# Fitting a minibinder to fluoroacetyl-CoA thioesterase

An arginine sits midway along the strand that runs through this site on bacterial fluoroacetyl-CoA thioesterase, with a glutamate two places further on and helices nearby. The structures and binding outcomes below all came from calculation, and none was measured.

Target: MKNKLQEGMFVEKRIQTTQEMAASRFHESSPRVLSTPSLITFVQTTCADLMAPFLEKGEMAVSTRIEMNHLASTPIGMTVTIKAEIIKIEDKRIYFKVEAFDEVEKIASGYNDMYIIDEERFERGIKRKLTGVKKNHSGY

Starting 73-residue minibinder: EEEIEVEEEDDHVSVSYVVPDEDGDKFYLLEMDVYHPDGDNFPIIVRFYYDYDNADVMEILEKLLKYAFKLLQ

Modelled complex:
């Protein structure tokens, strides 16, 4: 069995956190910490990176559902490790179990459900919407 | 034209990113459910509605999380 996604496949990705990834602060004196949106994006890209070598030409992977427990805050400057494992495959739906760690502790756990789509069809639909909205908004 | 819709439920806040079309109908792009903490867990569920370029996802998620966290304070 060659070149197919399989349950039990996993990936580990380390990401250095930087100031651009920091959450908004309630008080300016508060420490800068990794934002939840950045963490979610790291999960998405980590899973997509695992899938990429196994996709056919013209296919791409997108998230359809992410469920995440954000368990602890991470000071900016620390390294985050994302661990993702394929736990179920149903045709074009790929289900990941995910965990995240900083240098001190586990900071998140959850699931990322991915779907394999036709890239050209998806891109055409999105481009029509984005181009139409921007042109209309600019007035003339 | 973009807007954030908020719905409060007993155990979570649902925050949606919505774009109206030319007919005034709502087109939901992304929805996020932020649950009240249960012990150390702070569950967040994000659902994507297929009509968007992945390049915009992070910016939208940041907006939604800011609104959701503000409401849970």
């Amino acid at each position: 069995m060659k070149n197919k996604l399989q349950e039990g496949m996993f990936v580990e990705k380390r990401i250095q956190t930087t100031q651009e990834m920091a959450a908004s602060r309630f008080h300016e004196s508060s420490p800068r910490v990794l934002s939840t949106p950045s963490l979610i994006t790291f999960v998405q890209t980590t899973c997509a990176d695992l899938m990429a070598p196994f996709l056919e030409k013209g296919e791409m992977a997108v998230s359809t559902r992410i469920e995440m427990n954000h368990l602890a805050s991470t000071p900016i400057g620390m390294t985050v490790t994302i661990k993702a494992e394929i736990i179920k495959i149903e045709d074009k739906r790929i289900y990941f179990k995910v965990e995240a760690f900083d240098e001190v502790e586990k900071i998140a756990s959850g699931y990322n459900d991915m779907y394999i789509i036709d890239e050209e069809r998806f891109e055409r639909g999105i481009k029509r919407k984005l181009t139409g909205v921007k042109k209309n908004h600019s007035g003339y | 034209e973009e807007e954030i819709e908020v719905e409060e439920e007993d155990d979570h806040v649902s925050v949606s990113y919505v774009v109206p079309d030319e007919d005034g109908d709502k087109f939901y792009l992304l929805e996020m459910d932020v649950y009240h903490p249960d012990g150390d867990n702070f569950p967040i569920i994000v659902r994507f509605y297929y009509d968007y370029d992945n390049a915009d996802v992070m910016e939208i998620l940041e907006k939604l999380l800011k609104y959701a966290f503000k409401l849970l304070q």

Each mutant was compared with the template, meaning the best design up to that point.

## Strand 4 and its surroundings

The first mutant combined I44L and F48L in binder strand 4. Neither original residue had assignable contacts, because the starting design could not be placed reliably on the target. Predicted binding was unchanged. The mutant's placement was just as uncertain, and the starting design remained the template.

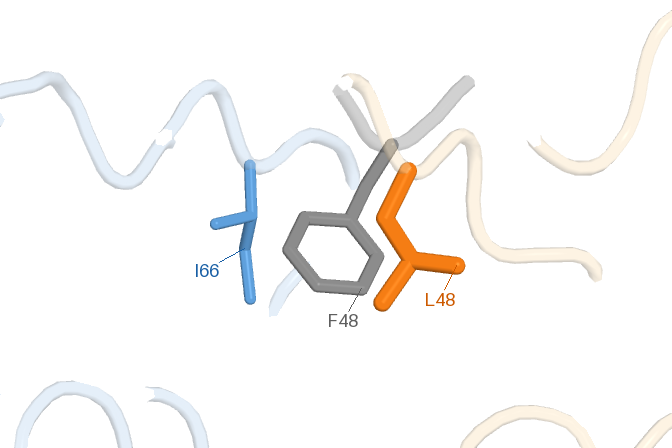
F48L near target I66, with the old binder laid onto the new pose, the old side chain gray, the new one orange and target residues blue. In every panel, a dashed line is a polar contact in that particular model; the text follows the consensus of the predictions, so the two can differ.

Next came P43Y in strand 4 and D51A in the following loop, again with no known contacts to replace. This pair scored above the template and was carried forward. Y43 hydrogen-bonded to target E67 and lay against E67, M68 and N69, while A51 met target V62 and F122. Removing proline may have regularized the strand, and removing aspartate may have spared a charge from burial, but the two effects were not separated.

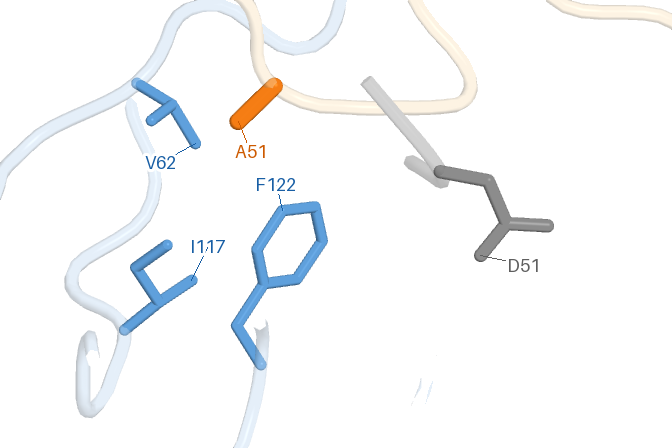
D51A with target V62, I117 and F122, the old binder laid onto the new pose.

F27N and F48L followed. Binder F27, in strand 3, had only grazed target K129, whereas F48 rested on S63, T64 and I66 and made a backbone hydrogen bond with T64. Predicted binding was sharply reduced, and no reliable pose remained. Losing either aromatic ring could have been responsible.

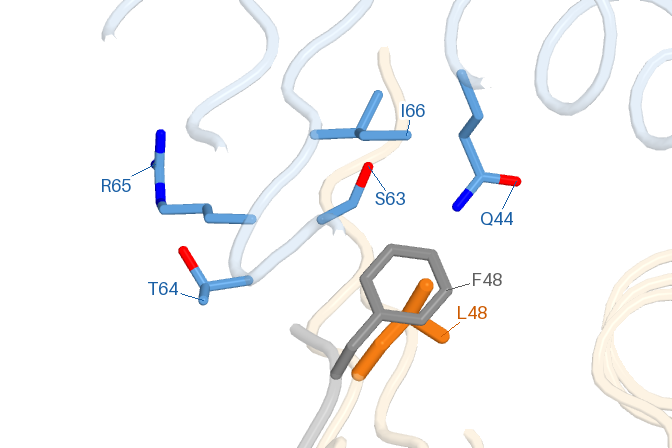
F48L with target Q44 and S63 to I66, the mutant laid onto the earlier pose.

## The helix face and the strand beside it

L65F changed a binder helix residue that sat against target T36 and P37. The calculation favored it, and it joined the template. F65 kept the same partners but the pose shifted: binder I44 reached T36, and Y52 replaced A51 against F122. An aromatic ring often stacks well on proline, although the gain could also have come from the repositioning.

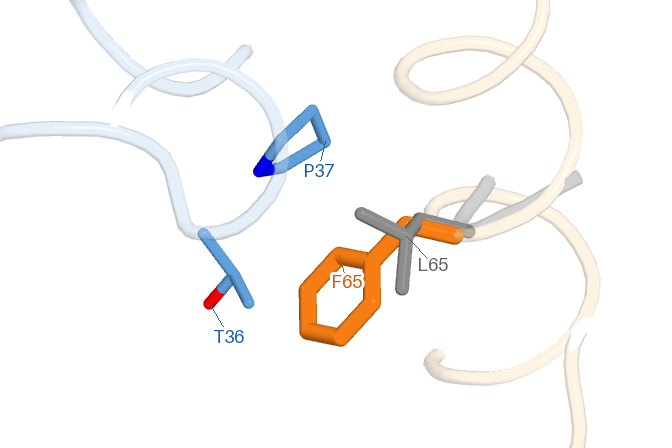
L65F beside target T36 and P37.

F48M, on its own, replaced the ring that covered target S63, T64 and I66. It scored far below the template, and the binder could no longer be placed with confidence. Methionine is hydrophobic too, so the position probably needed the breadth and rigidity of a ring.

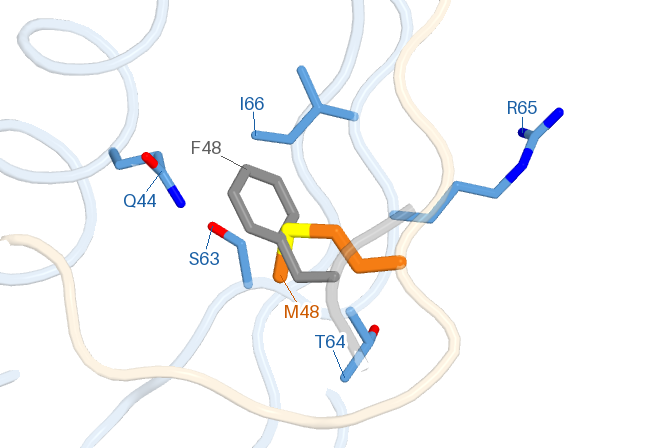
F48M with target Q44 and S63 to I66.

F27Q was paired with N41D. Binder F27 now leaned on target K129, and loop residue N41 on L71. The pair was predicted to be tolerated, without displacing the template. Q27 stayed against K129 and added a hydrogen bond, D41 stayed on L71, and A51 took over from Y52 at F122. Position 27 apparently could be polar, which cast more suspicion on F48L in the earlier F27N/F48L mutant.

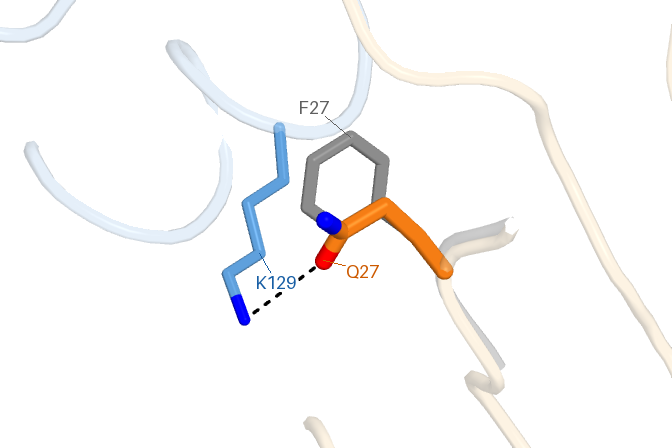
F27Q beside target K129.

I45K and L61Y altered a strand residue touching target R65 and a helix residue seated on P37 and I40, respectively. The calculation strongly disfavored the combination and gave no dependable pose. Lysine may have been repelled by R65, or tyrosine may have been too bulky for the leucine's space.

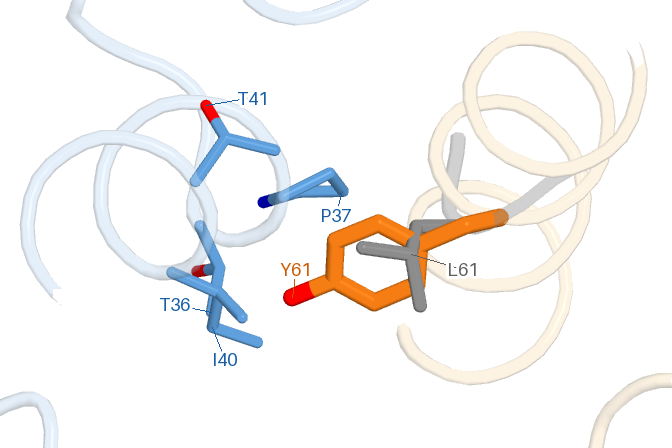
L61Y with target T36, P37, I40 and T41, the mutant laid onto the earlier pose.

## The connecting loop and the start of the helix

Y52R replaced a binder loop tyrosine that contacted target F122 and hydrogen-bonded to E123. Predicted binding was essentially unchanged, so Y52 stayed. The arginine lay along M60 and F122 and formed salt bridges with E119 and E123. On an exposed surface, such bridges may only repay the cost of displacing water.

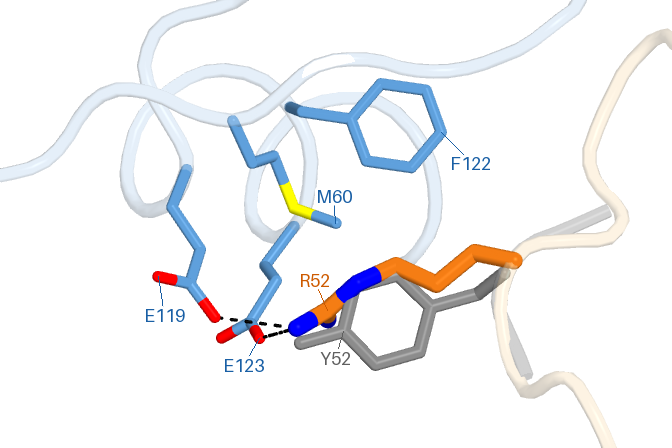
Y52R with target M60, E119, F122 and E123.

V57L lengthened a binder helix residue that had no consistent contact with the target. The substitution was predicted to be advantageous and was kept. L57 just brushed target T41 and Q44, while A51 regained F122 and Y52 lost it. Such light contact hardly explained the gain, though leucine's greater preference for helices may have contributed.

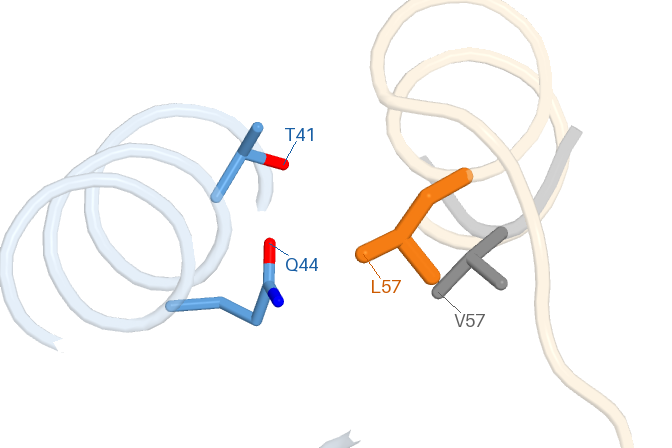
V57L near target T41 and Q44.

## Along the target strand

Y43L replaced the binder tyrosine that hydrogen-bonded to target E67 and lay across E67 and N69. It scored below the template. Leucine still touched both residues but made no hydrogen bond, suggesting that this polar patch preferred the ring, the hydroxyl or both.

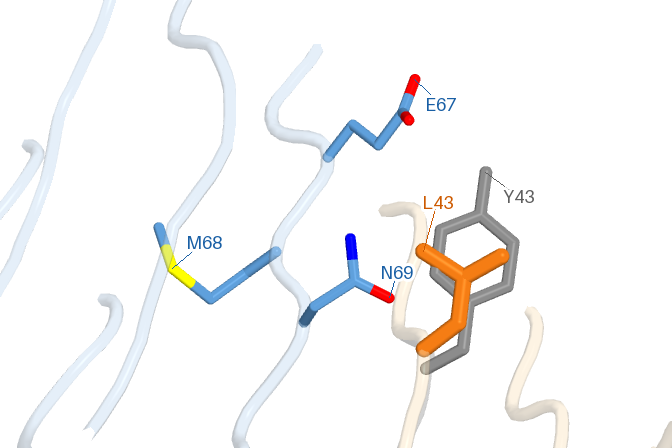
Y43L with target E67, M68 and N69.

Y43F took only the hydroxyl from that tyrosine, and came with L61A, which shortened the binder leucine on target P37 and I40. The pair was predicted to be severely damaging. F43 covered E67, M68 and N69 without the hydrogen bond, and A61 kept P37 but lost I40. Both the missing bond and a gap beneath the helix were plausible causes.

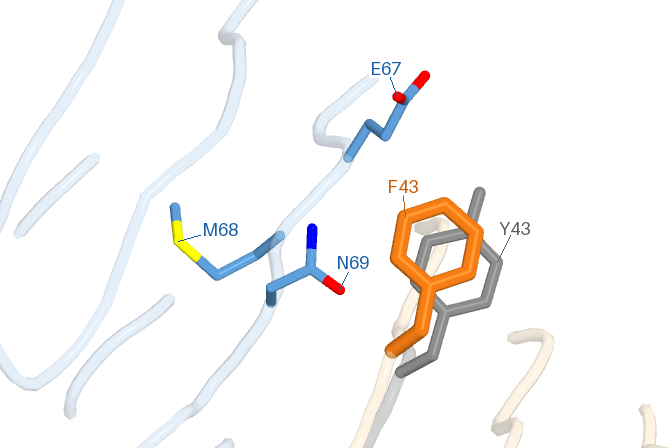
Y43F with target E67, M68 and N69.

Y43Q, at the same E67 and N69 contact, was combined with F65W, which enlarged the binder ring on target T36 and P37. Predicted binding was reduced. Q43 preserved the hydrogen bond to E67 but packed only against N69, W65 kept the old partners, and L57 settled onto Q44. Either the hydrogen bond was insufficient without tyrosine's ring, or tryptophan fitted less well.

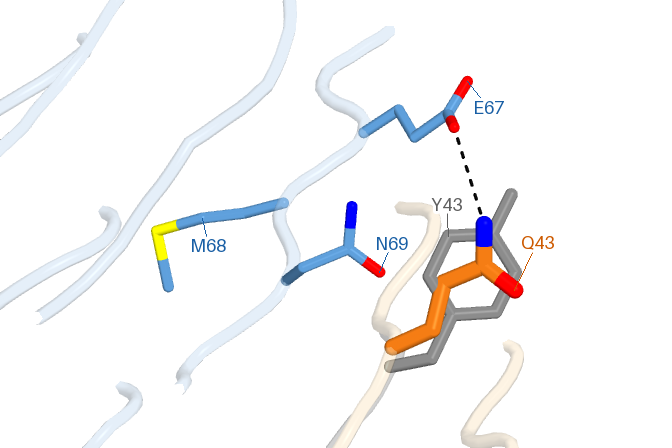
Y43Q with target E67, M68 and N69.

R47E and F48Y changed neighbors in strand 4. Binder R47 had stood close to the like-charged target R65, and F48 had covered S63, T64 and I66. The calculation disfavored this mutant. E47 did form a salt bridge with R65, and Y48 kept its predecessor's contacts while touching R65 and hydrogen-bonding to Q44. However, the pose moved: binder Y50 reached K129 and A51 reached V62, but F27 left L130 and I45 left R65. Accommodating the hydroxyl may have forced that shift, though neither substitution was isolated.

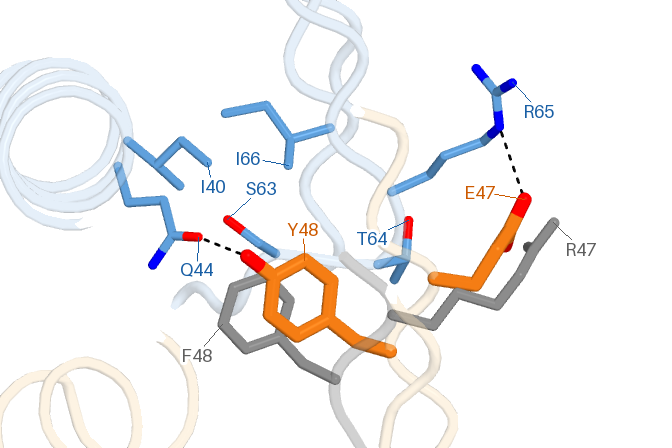
F48Y and R47E with target I40, Q44 and S63 to I66.

N41H and V46I came next. Binder N41 had rested on target L71, and V46 had made only a backbone hydrogen bond with I66. Predicted binding was improved, and both entered the template. H41 kept L71 and added packing and a hydrogen bond with N69, while I46 kept the backbone bond and reached target I40. Elsewhere, binder D40 bonded to S73, A51 met V62 and L57 met Q44, though I45 lost R65. Either substitution could have tightened the fit.

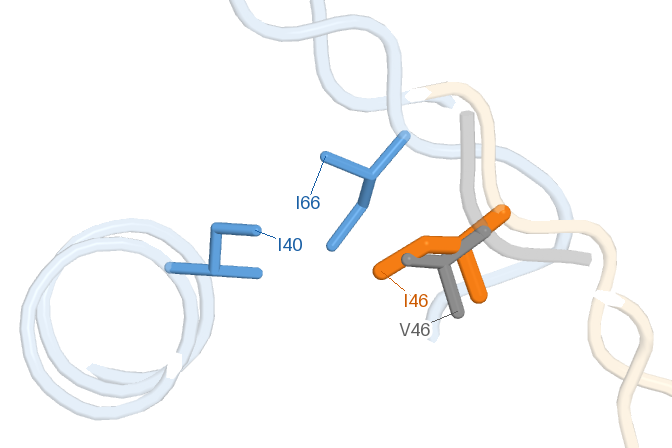
V46I with target I40 and I66.

R47D alone reversed the binder charge next to target R65. It scored level with the template, which was retained. D47 lay against R65 and formed a salt bridge, and binder E62 gained a bridge to R25 and contact with F26. The original repulsion probably cost little, perhaps because water screened it.

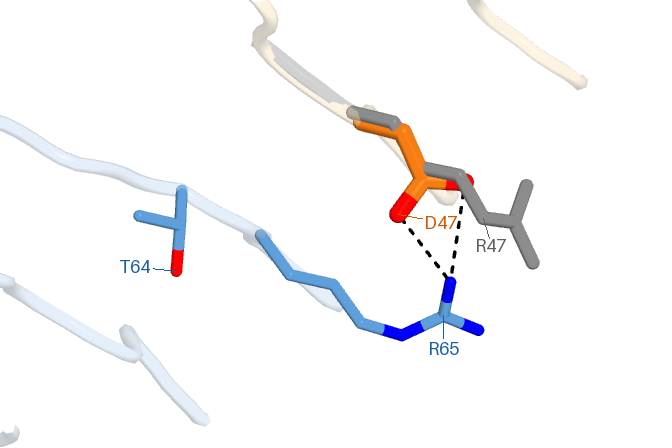
R47D with target T64 and R65.

## Back to the loop and helix

Y52E changed a binder residue that by now had no lasting target contact. It was predicted to be damaging. E52 made no steady contact either, but binder F27 lost I126 and D40 lost its bond to S73. Since arginine had been tolerated here, repulsion from target E119 and E123 was possible, although no direct contact showed it.

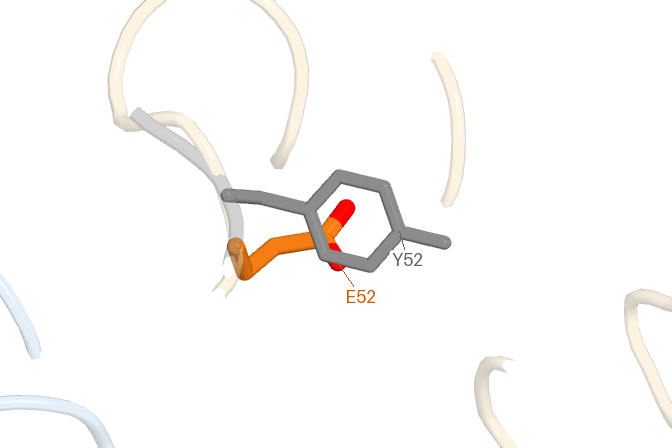
Y52E, with no target residue close enough to be drawn.

M58L replaced a binder helix methionine lying on target S38 and T41. The calculation was indifferent, and M58 stayed. Leucine kept those partners and also touched P37, so either hydrophobic side chain seemed adequate.

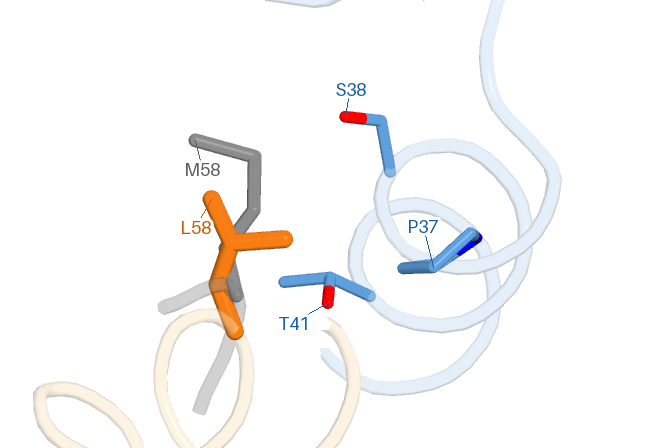
M58L with target P37, S38 and T41.

## The resulting interface

The best design carried N41H, P43Y, V46I, D51A, V57L and L65F. It scored far above the start and had a confidently modelled interface.

Final sequence: EEEIEVEEEDDHVSVSYVVPDEDGDKFYLLEMDVYHPDGDHFYIIIRFYYAYDNADLMEILEKLFKYAFKLLQ

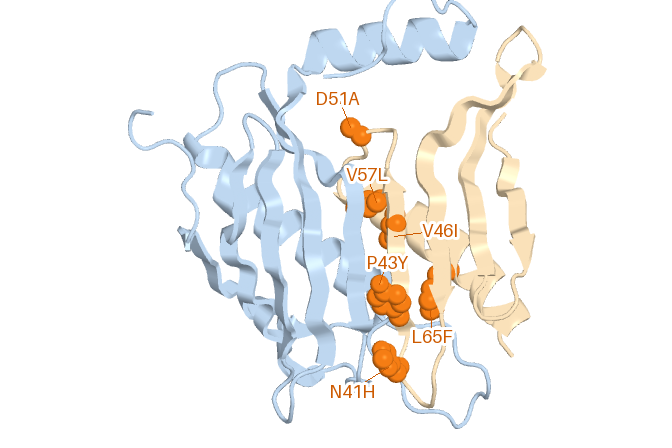
The final complex, with the target pale blue, the binder pale orange and side chains that differ from the start as orange spheres.

The predictions favored a binder strand paired with the target's, through backbone hydrogen bonds from binder F42, I44, I46 and F48 to target H70, M68, I66 and T64. Along it they preferred phenylalanine at 48 and tyrosine at 43, where the ring and hydroxyl met target E67. H41 beside target N69 and I46 against I40 were favored as a pair, and the small, uncharged A51 by V62 and F122 was favored together with Y43.

Over target T36 to Q44, the calculation favored a hydrophobic helix face: leucine at binder 57, methionine or leucine at 58, and phenylalanine at 65. Leucine at 61 also looked worth keeping, although it was only ever changed in pairs.

The predictions argued against methionine at binder 48, leucine at 43 and glutamate at 52. Mutants carrying leucine or tyrosine at 48, or lysine at 45, also fared poorly, but each had a second substitution. Added salt bridges at 47 and 52 brought no predicted gain, so on this surface close packing appeared to matter more than pairing charges.